Q: How does an antibody bind a mostly helical surface where acidic side chains, which favor water, sit beside exposed hydrophobic ones? The site belongs to a polymerase nucleotidyl transferase domain-containing protein from candidate phyla bacteria.

Target: MTVQDKLKTEKAREIIRGGNLTYVGMFGSFAKGLQNKKSDVDILFNYNKDKKFSLFDMVDIQEQFEELLGRKVDFVPINGIKKEIKEEVLNSVIDIYGQR

Starting Fv: VH: DVQLQESGPSLVKPSQTLSLTCSVTGDSVTSNNWSWIRKFPGNRLEYMGYVLRSGITYYNPSLKSRISITRDTSKNQYYLDLNSVTTEDTATYYCANLPGKYWGQGTLVTVSA VL: DIVLTQSPATLSVTPGNSVSLSCRASQSIERKLHWYQQKSHESPRLLIKYASNLDSGIPSRFRGRGRGTRFRLSINSVETEDFGMYFCQQTYDQPRTFGGGTKLEIK

A model of the two together, with the target as the first chain:
Amino acid sequence: MTVQDKLKTEKAREIIRGGNLTYVGMFGSFAKGLQNKKSDVDILFNYNKDKKFSLFDMVDIQEQFEELLGRKVDFVPINGIKKEIKEEVLNSVIDIYGQR
Amino acid sequence: DVQLQESGPSLVKPSQTLSLTCSVTGDSVTSNNWSWIRKFPGNRLEYMGYVLRSGITYYNPSLKSRISITRDTSKNQYYLDLNSVTTEDTATYYCANLPGKYWGQGTLVTVSA
Amino acid sequence: DIVLTQSPATLSVTPGNSVSLSCRASQSIERKLHWYQQKSHESPRLLIKYASNLDSGIPSRFRGRGRGTRFRLSINSVETEDFGMYFCQQTYDQPRTFGGGTKLEIK
């Protein structure tokens, strides 16, 4: 299964639901088809603002995605993208779950 | 492959600061989340805290006012400082990545007058 | 803090026999329970992630199961290299905590 296929599984959906995520996208090398055996998976996300969402939630969800994917994951909130690269990321991101 | 090595004093006097270094090879210190864990006499393990890729730290509340974890990117190292030690801080200290796949060999630190 | 209670404290076994080790959590931790082995004078070695997922390079004689508050680690046909300490660890809540350990020793 590809990384994209794994992110669309019921196991991935459970991580998303348990984390109160409203959006998940894949960007970086995997979204551009430039990945190799050692590439990290870059995941862009948003979350339900009406729920608590702490640094501990980010670490926990990142580790769950790492277990699911068998690879290192860079778990990035939408509002954490540097302005200089935001347009490039949003133009190349593959939407996995939800709306931006 | 990632390798970790602890270094620092093996004997520290009560009330002093215990300072340990973890040297990281095979990866950048800014590319992973890194932790400190200690094992007391009697085989009790305690998770002391960690530093994230972003530089943000988490400290176990049992240690919150005494502990500091920092990094030095140029030396590819991260550090533990534990202030105001007592004999109860005698333990084997380990550095490890946060998921716990890679561990240093451990260093025994004795706190004694 | 979430307390993990391991039992028994010591387990004596003849090589070739199978054993099962227990870890009980003070509250539900879902499947966020991990197992480590530590032999004398060595660092902990990760065996099992998320209750049942063998870490890379760990022999298939190790098997984990459980969810919620009750977890077990099984070792089928214990080998002489398996003797040592076994710890469970939870990552459900902060601080991350360990169990008190089970010593596996030769009978």

A: It has to compensate the charges it buries while covering the nonpolar patches. All structures and binding outcomes here are computed, not measured. HC and LC mark the antibody's heavy and light chains, and numbering is sequential along each chain.

Q: What does HC N32G/LC D55E do? HC N32 grazes target K72, and LC D55 has no steady contact.

A: Predicted affinity is essentially unchanged, so the starting design remains the running best. HC G32 makes no steady contact, LC E55 sits near the like-charged target E67, and LC N53 loses its hydrogen bond to that residue.

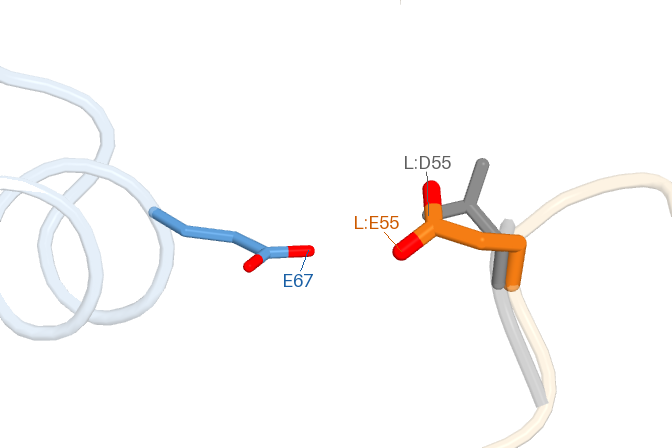
LC D55E beside target E67, with the old binder overlaid on the new pose; old side chains are gray, new ones orange and target residues blue. The close-ups each come from a single predicted structure, whose polar contacts are dashed; the description keeps to bonds found in a majority of the models.

Q: And HC L98R with LC D55E/Q94E? HC L98 brushes target V59 and E63, LC D55 is free, and LC Q94 packs against target F56.

A: The predicted effect is strongly positive, and this becomes the running best. HC R98 forms salt bridges with target D60 and E63. The pose shifts: HC N33 hydrogen-bonds to target E63, HC Y50 meets target F56, and LC K32 releases target D60. LC E94 only grazes target F56, and LC E55 again neighbors target E67. Pairing a cation with two carboxylates probably helps, though no mutation is isolated.

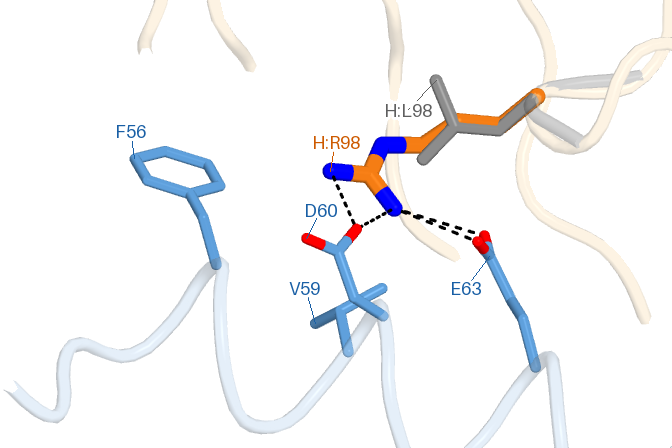
HC L98R with target F56, V59, D60 and E63, the old binder overlaid on the new pose.

Q: What about LC E30G/R31E? LC E30 skims target G18, and LC R31 has no lasting contact.

A: Predicted affinity falls. Neither new residue holds the target, and LC K32 gains a salt bridge to target D57. The contacts don't explain the loss.

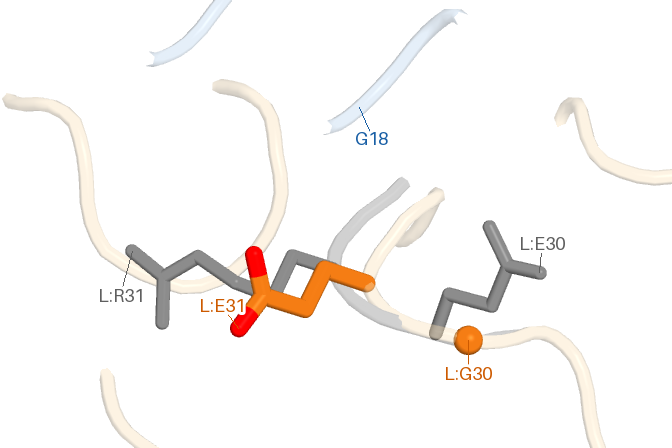
LC E30G/R31E near target G18.

Q: Take HC Y50I/R98N with LC K49R. HC Y50 lies against target F56, HC R98 bridges target D60 and E63, and LC K49 pairs with target E67.

A: This variant is expected to reduce affinity. HC I50 scarcely reaches target F56, and HC N98 offers only hydrogen bonds to the two acids, while LC R49 keeps its salt bridge. Losing the ring, the charge or both may be responsible.

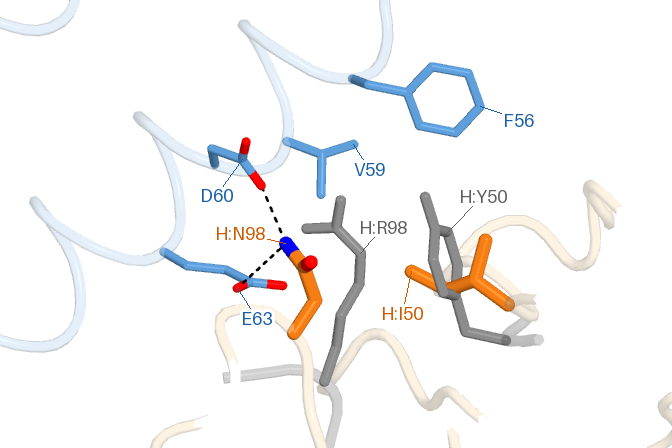
HC Y50I/R98N with target F56, V59, D60 and E63.

Q: How does HC D27E/R98K fare? HC D27 now just grazes target K72, and HC R98 holds target D60 and E63.

A: The predicted effect is neutral, and the running best stands. HC K98 keeps both salt bridges, suggesting that either cation serves. HC E27 pairs with target K72, without a net gain.

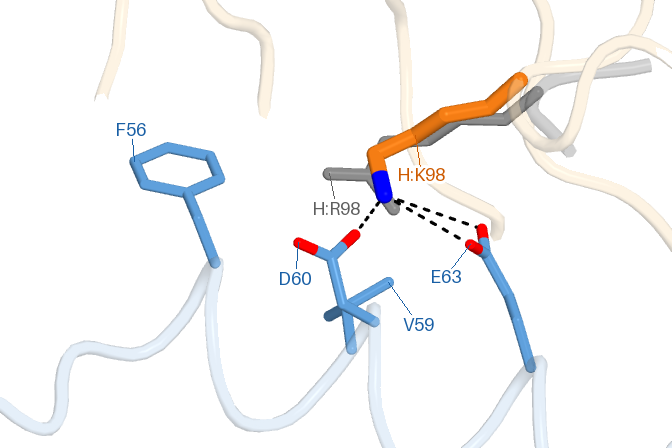
HC R98K with target F56, V59, D60 and E63.

Q: And HC R53Y/I56S? HC R53 pairs with target E66 and hydrogen-bonds to the target V73 backbone, near the like-charged target K72. HC I56 rests on target L55.

A: Here the predicted effect is negative. HC Y53 packs against target Q62 and K72, and HC S56 loses contact. That packing apparently cannot replace two polar links and a hydrophobic contact.

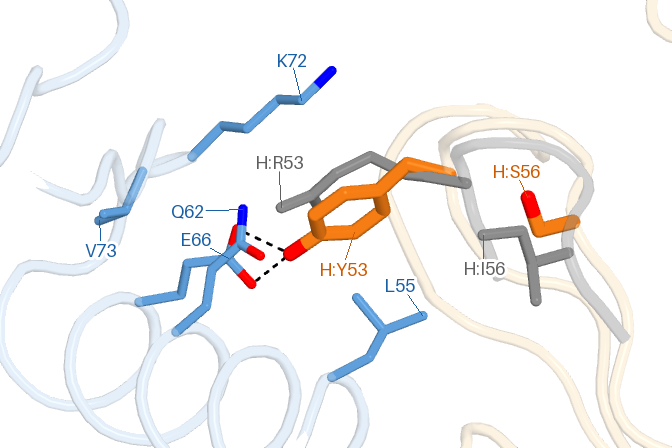
HC R53Y/I56S with target L55, Q62, E66, K72 and V73.

Q: What happens with HC D27Y/R98N, at the residues that graze target K72 and bridge target D60 and E63?

A: Predicted affinity falls sharply, and no reliable pose emerges. Removing the cation plausibly contributes, but the earlier HC N98 variant keeps a pose, so HC Y27 may share the blame.

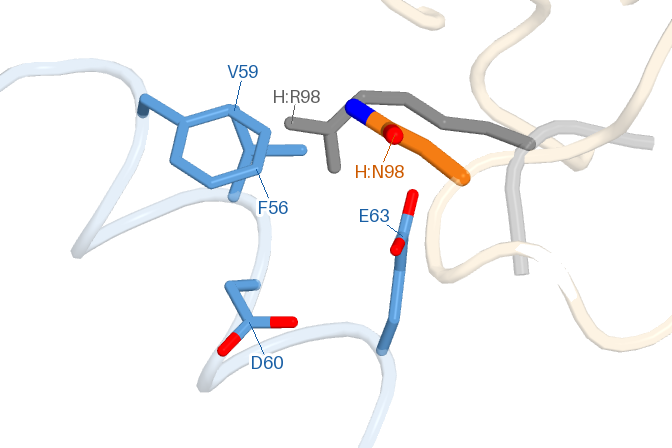
HC R98N with target F56, V59, D60 and E63.

Q: Consider HC I56A/Y58E with LC R96L. HC I56 touches target L55, HC Y58 touches target F56, and LC R96 pairs with target D60.

A: These mutations are expected to reduce affinity. In a shifted pose, HC A56 and E58 contact target L55, and LC L96 contacts target F56. LC K32 picks up target D60, but HC R98 lets go of it, and HC N33 and Y50 lose their contacts too. The new pairings seem a poor trade.

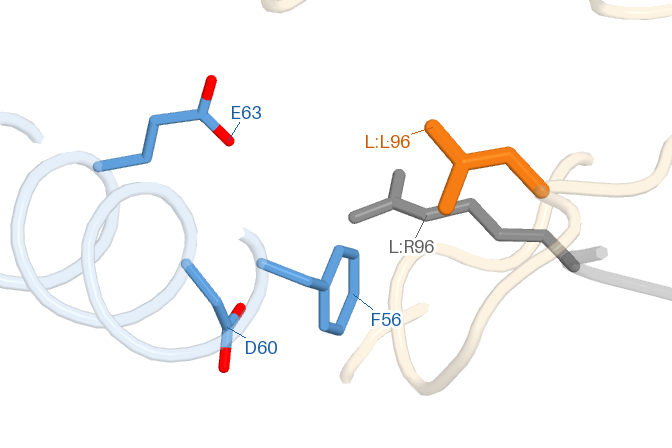
LC R96L with target F56, D60 and E63.

Q: What of HC R53F with LC K49Q/Y50F? HC R53 holds target E66 and V73, LC K49 pairs with target E67, and LC Y50 packs against and hydrogen-bonds to target Q64.

A: Predicted affinity drops. HC F53 rests on target Q62, LC Q49 hardly reaches target E67, and LC F50 keeps its packing without the hydrogen bond. HC K101 takes over target E67, but the lost polar links likely outweigh that.

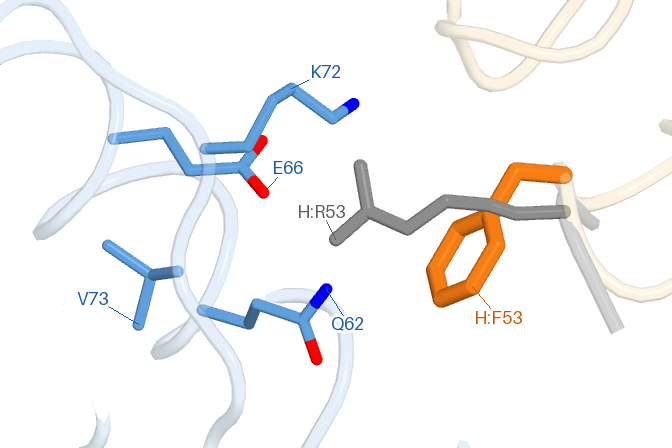
HC R53F with target Q62, E66, K72 and V73.

Q: And HC N33R/LC K32N? HC N33 hydrogen-bonds to target E63, while LC K32 brushes target G18 and D57.

A: The predicted effect is strongly negative, with no dependable pose. Arginine may be too bulky where asparagine fits, although the lost lysine could also matter.

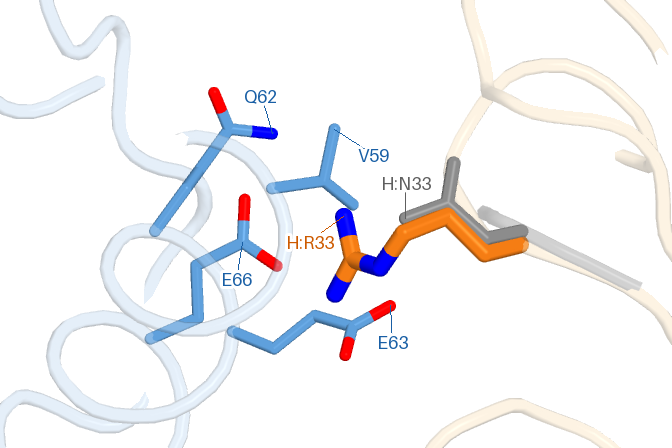
HC N33R with target V59, Q62, E63 and E66, the variant overlaid on the earlier pose.

Q: What does HC V29I/Y50F do? HC V29 has no steady target contact, and HC Y50 packs against target F56.

A: Predicted affinity rises, making this the running best. HC F50 stays on target F56, and HC L52 joins it there. Dropping the hydroxyl may suit this nonpolar patch, though HC I29, still out of contact, could help indirectly.

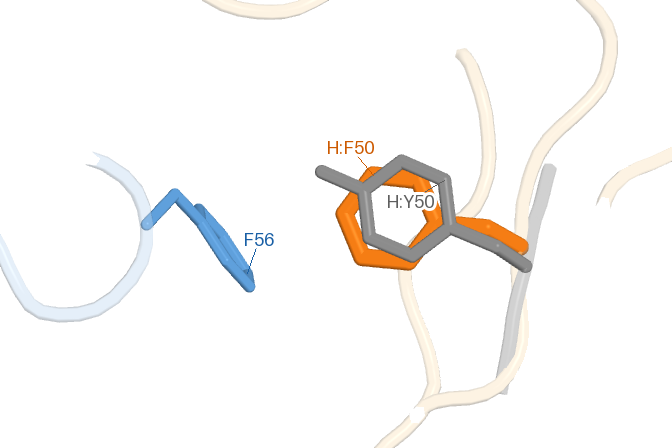
HC Y50F beside target F56.

Q: How about HC F50Y/LC E94L? Both current residues lie against target F56.

A: This pair is expected to reduce affinity greatly. Both replacements still pack against target F56, so the contacts leave the drop unexplained. Tyrosine serves in an earlier running best, which suggests that LC L94 contributes.

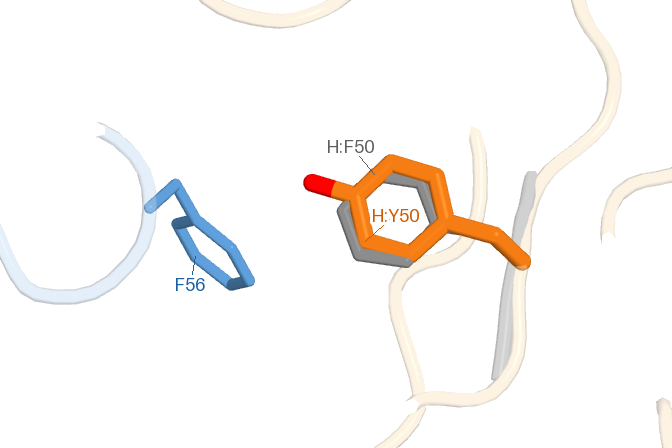
HC F50Y beside target F56.

Q: And HC S31D/R98I? HC S31 makes a backbone hydrogen bond with target K72, and HC R98 bridges target D60 and E63.

A: Predicted affinity falls steeply, and the pose is uncertain. Isoleucine cannot compensate the two acids, a likely cost, but the share of HC D31 is unknown.

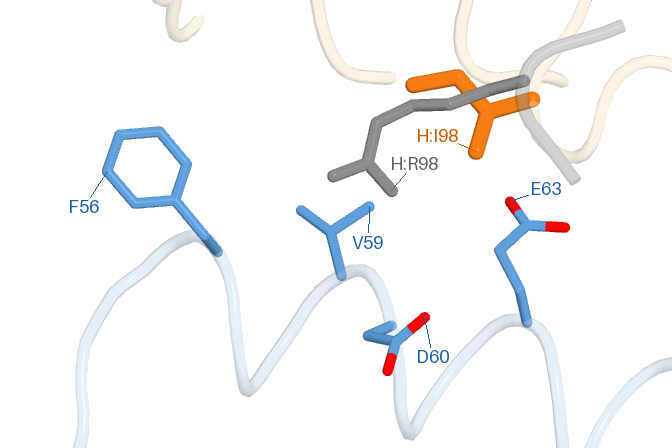
HC R98I with target F56, V59, D60 and E63.

Q: What about HC R53T with LC K32L/K49S? HC R53 holds target E66 and V73, LC K32 skims target G18 and D57, and LC K49 pairs with target E67.

A: The predicted effect is severely negative, leaving no trustworthy pose. Removing three cations facing an acidic surface probably costs too much attraction.

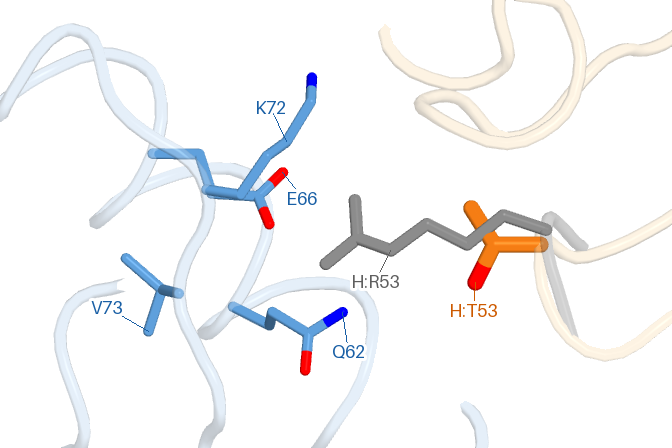
HC R53T with target Q62, E66, K72 and V73, the variant overlaid on the earlier pose.

Q: And HC R53E/LC Y92L? HC R53 holds target E66 and V73 near K72, and LC Y92 packs against target K52 with a backbone hydrogen bond.

A: This is expected to reduce affinity. HC E53 pairs with target K72 but faces the like-charged target E66, and LC L92 loses contact. One new salt bridge apparently cannot cover those losses.

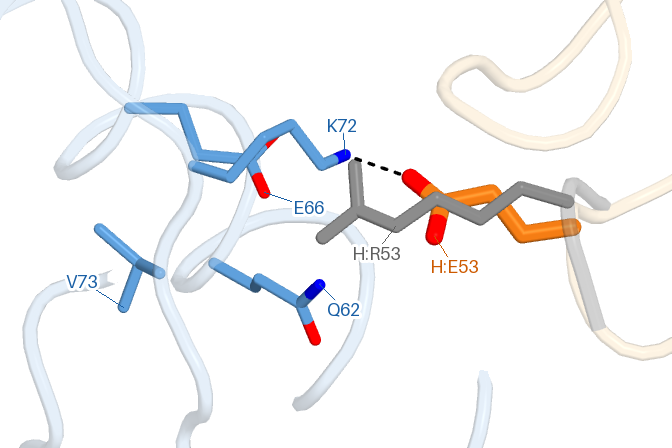
HC R53E with target Q62, E66, K72 and V73.

Q: Which design is best overall?

A: The one carrying HC V29I/Y50F/L98R and LC D55E/Q94E. Its modelled interface is confident, and its predicted affinity is far above that of the start.

Final Fv: VH: DVQLQESGPSLVKPSQTLSLTCSVTGDSITSNNWSWIRKFPGNRLEYMGFVLRSGITYYNPSLKSRISITRDTSKNQYYLDLNSVTTEDTATYYCANRPGKYWGQGTLVTVSA VL: DIVLTQSPATLSVTPGNSVSLSCRASQSIERKLHWYQQKSHESPRLLIKYASNLESGIPSRFRGRGRGTRFRLSINSVETEDFGMYFCQQTYDEPRTFGGGTKLEIK

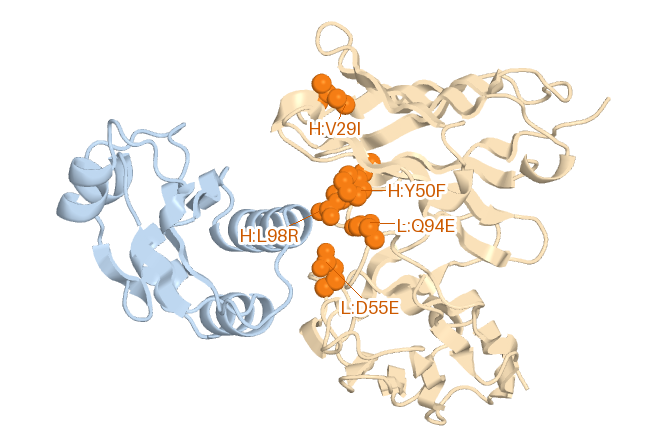
The final complex, with the target pale blue, the binder pale orange and side chains that differ from the start as orange spheres.

Q: What does this target want from a binder?

A: The predictions favor cations matched to its acids: arginine or lysine at HC 98 for target D60 and E63, HC R53 for target E66, LC R96 for target D60, and LC K49 for target E67. They favor nonpolar and aromatic cover for target L55, F56 and V59, from HC F50, L52, I56 and Y58. HC N33 and LC Y50 add hydrogen bonds to target E63 and Q64, and LC Y92 holds target K52.

They disfavor uncharged residues at HC 98, replacing HC R53, and shrinking the hydrophobic cover. Variants with HC R33 or LC L94 also fare badly, so added charge or hydrophobicity is no guarantee. Because every variant combines mutations, each preference at a single position remains an inference.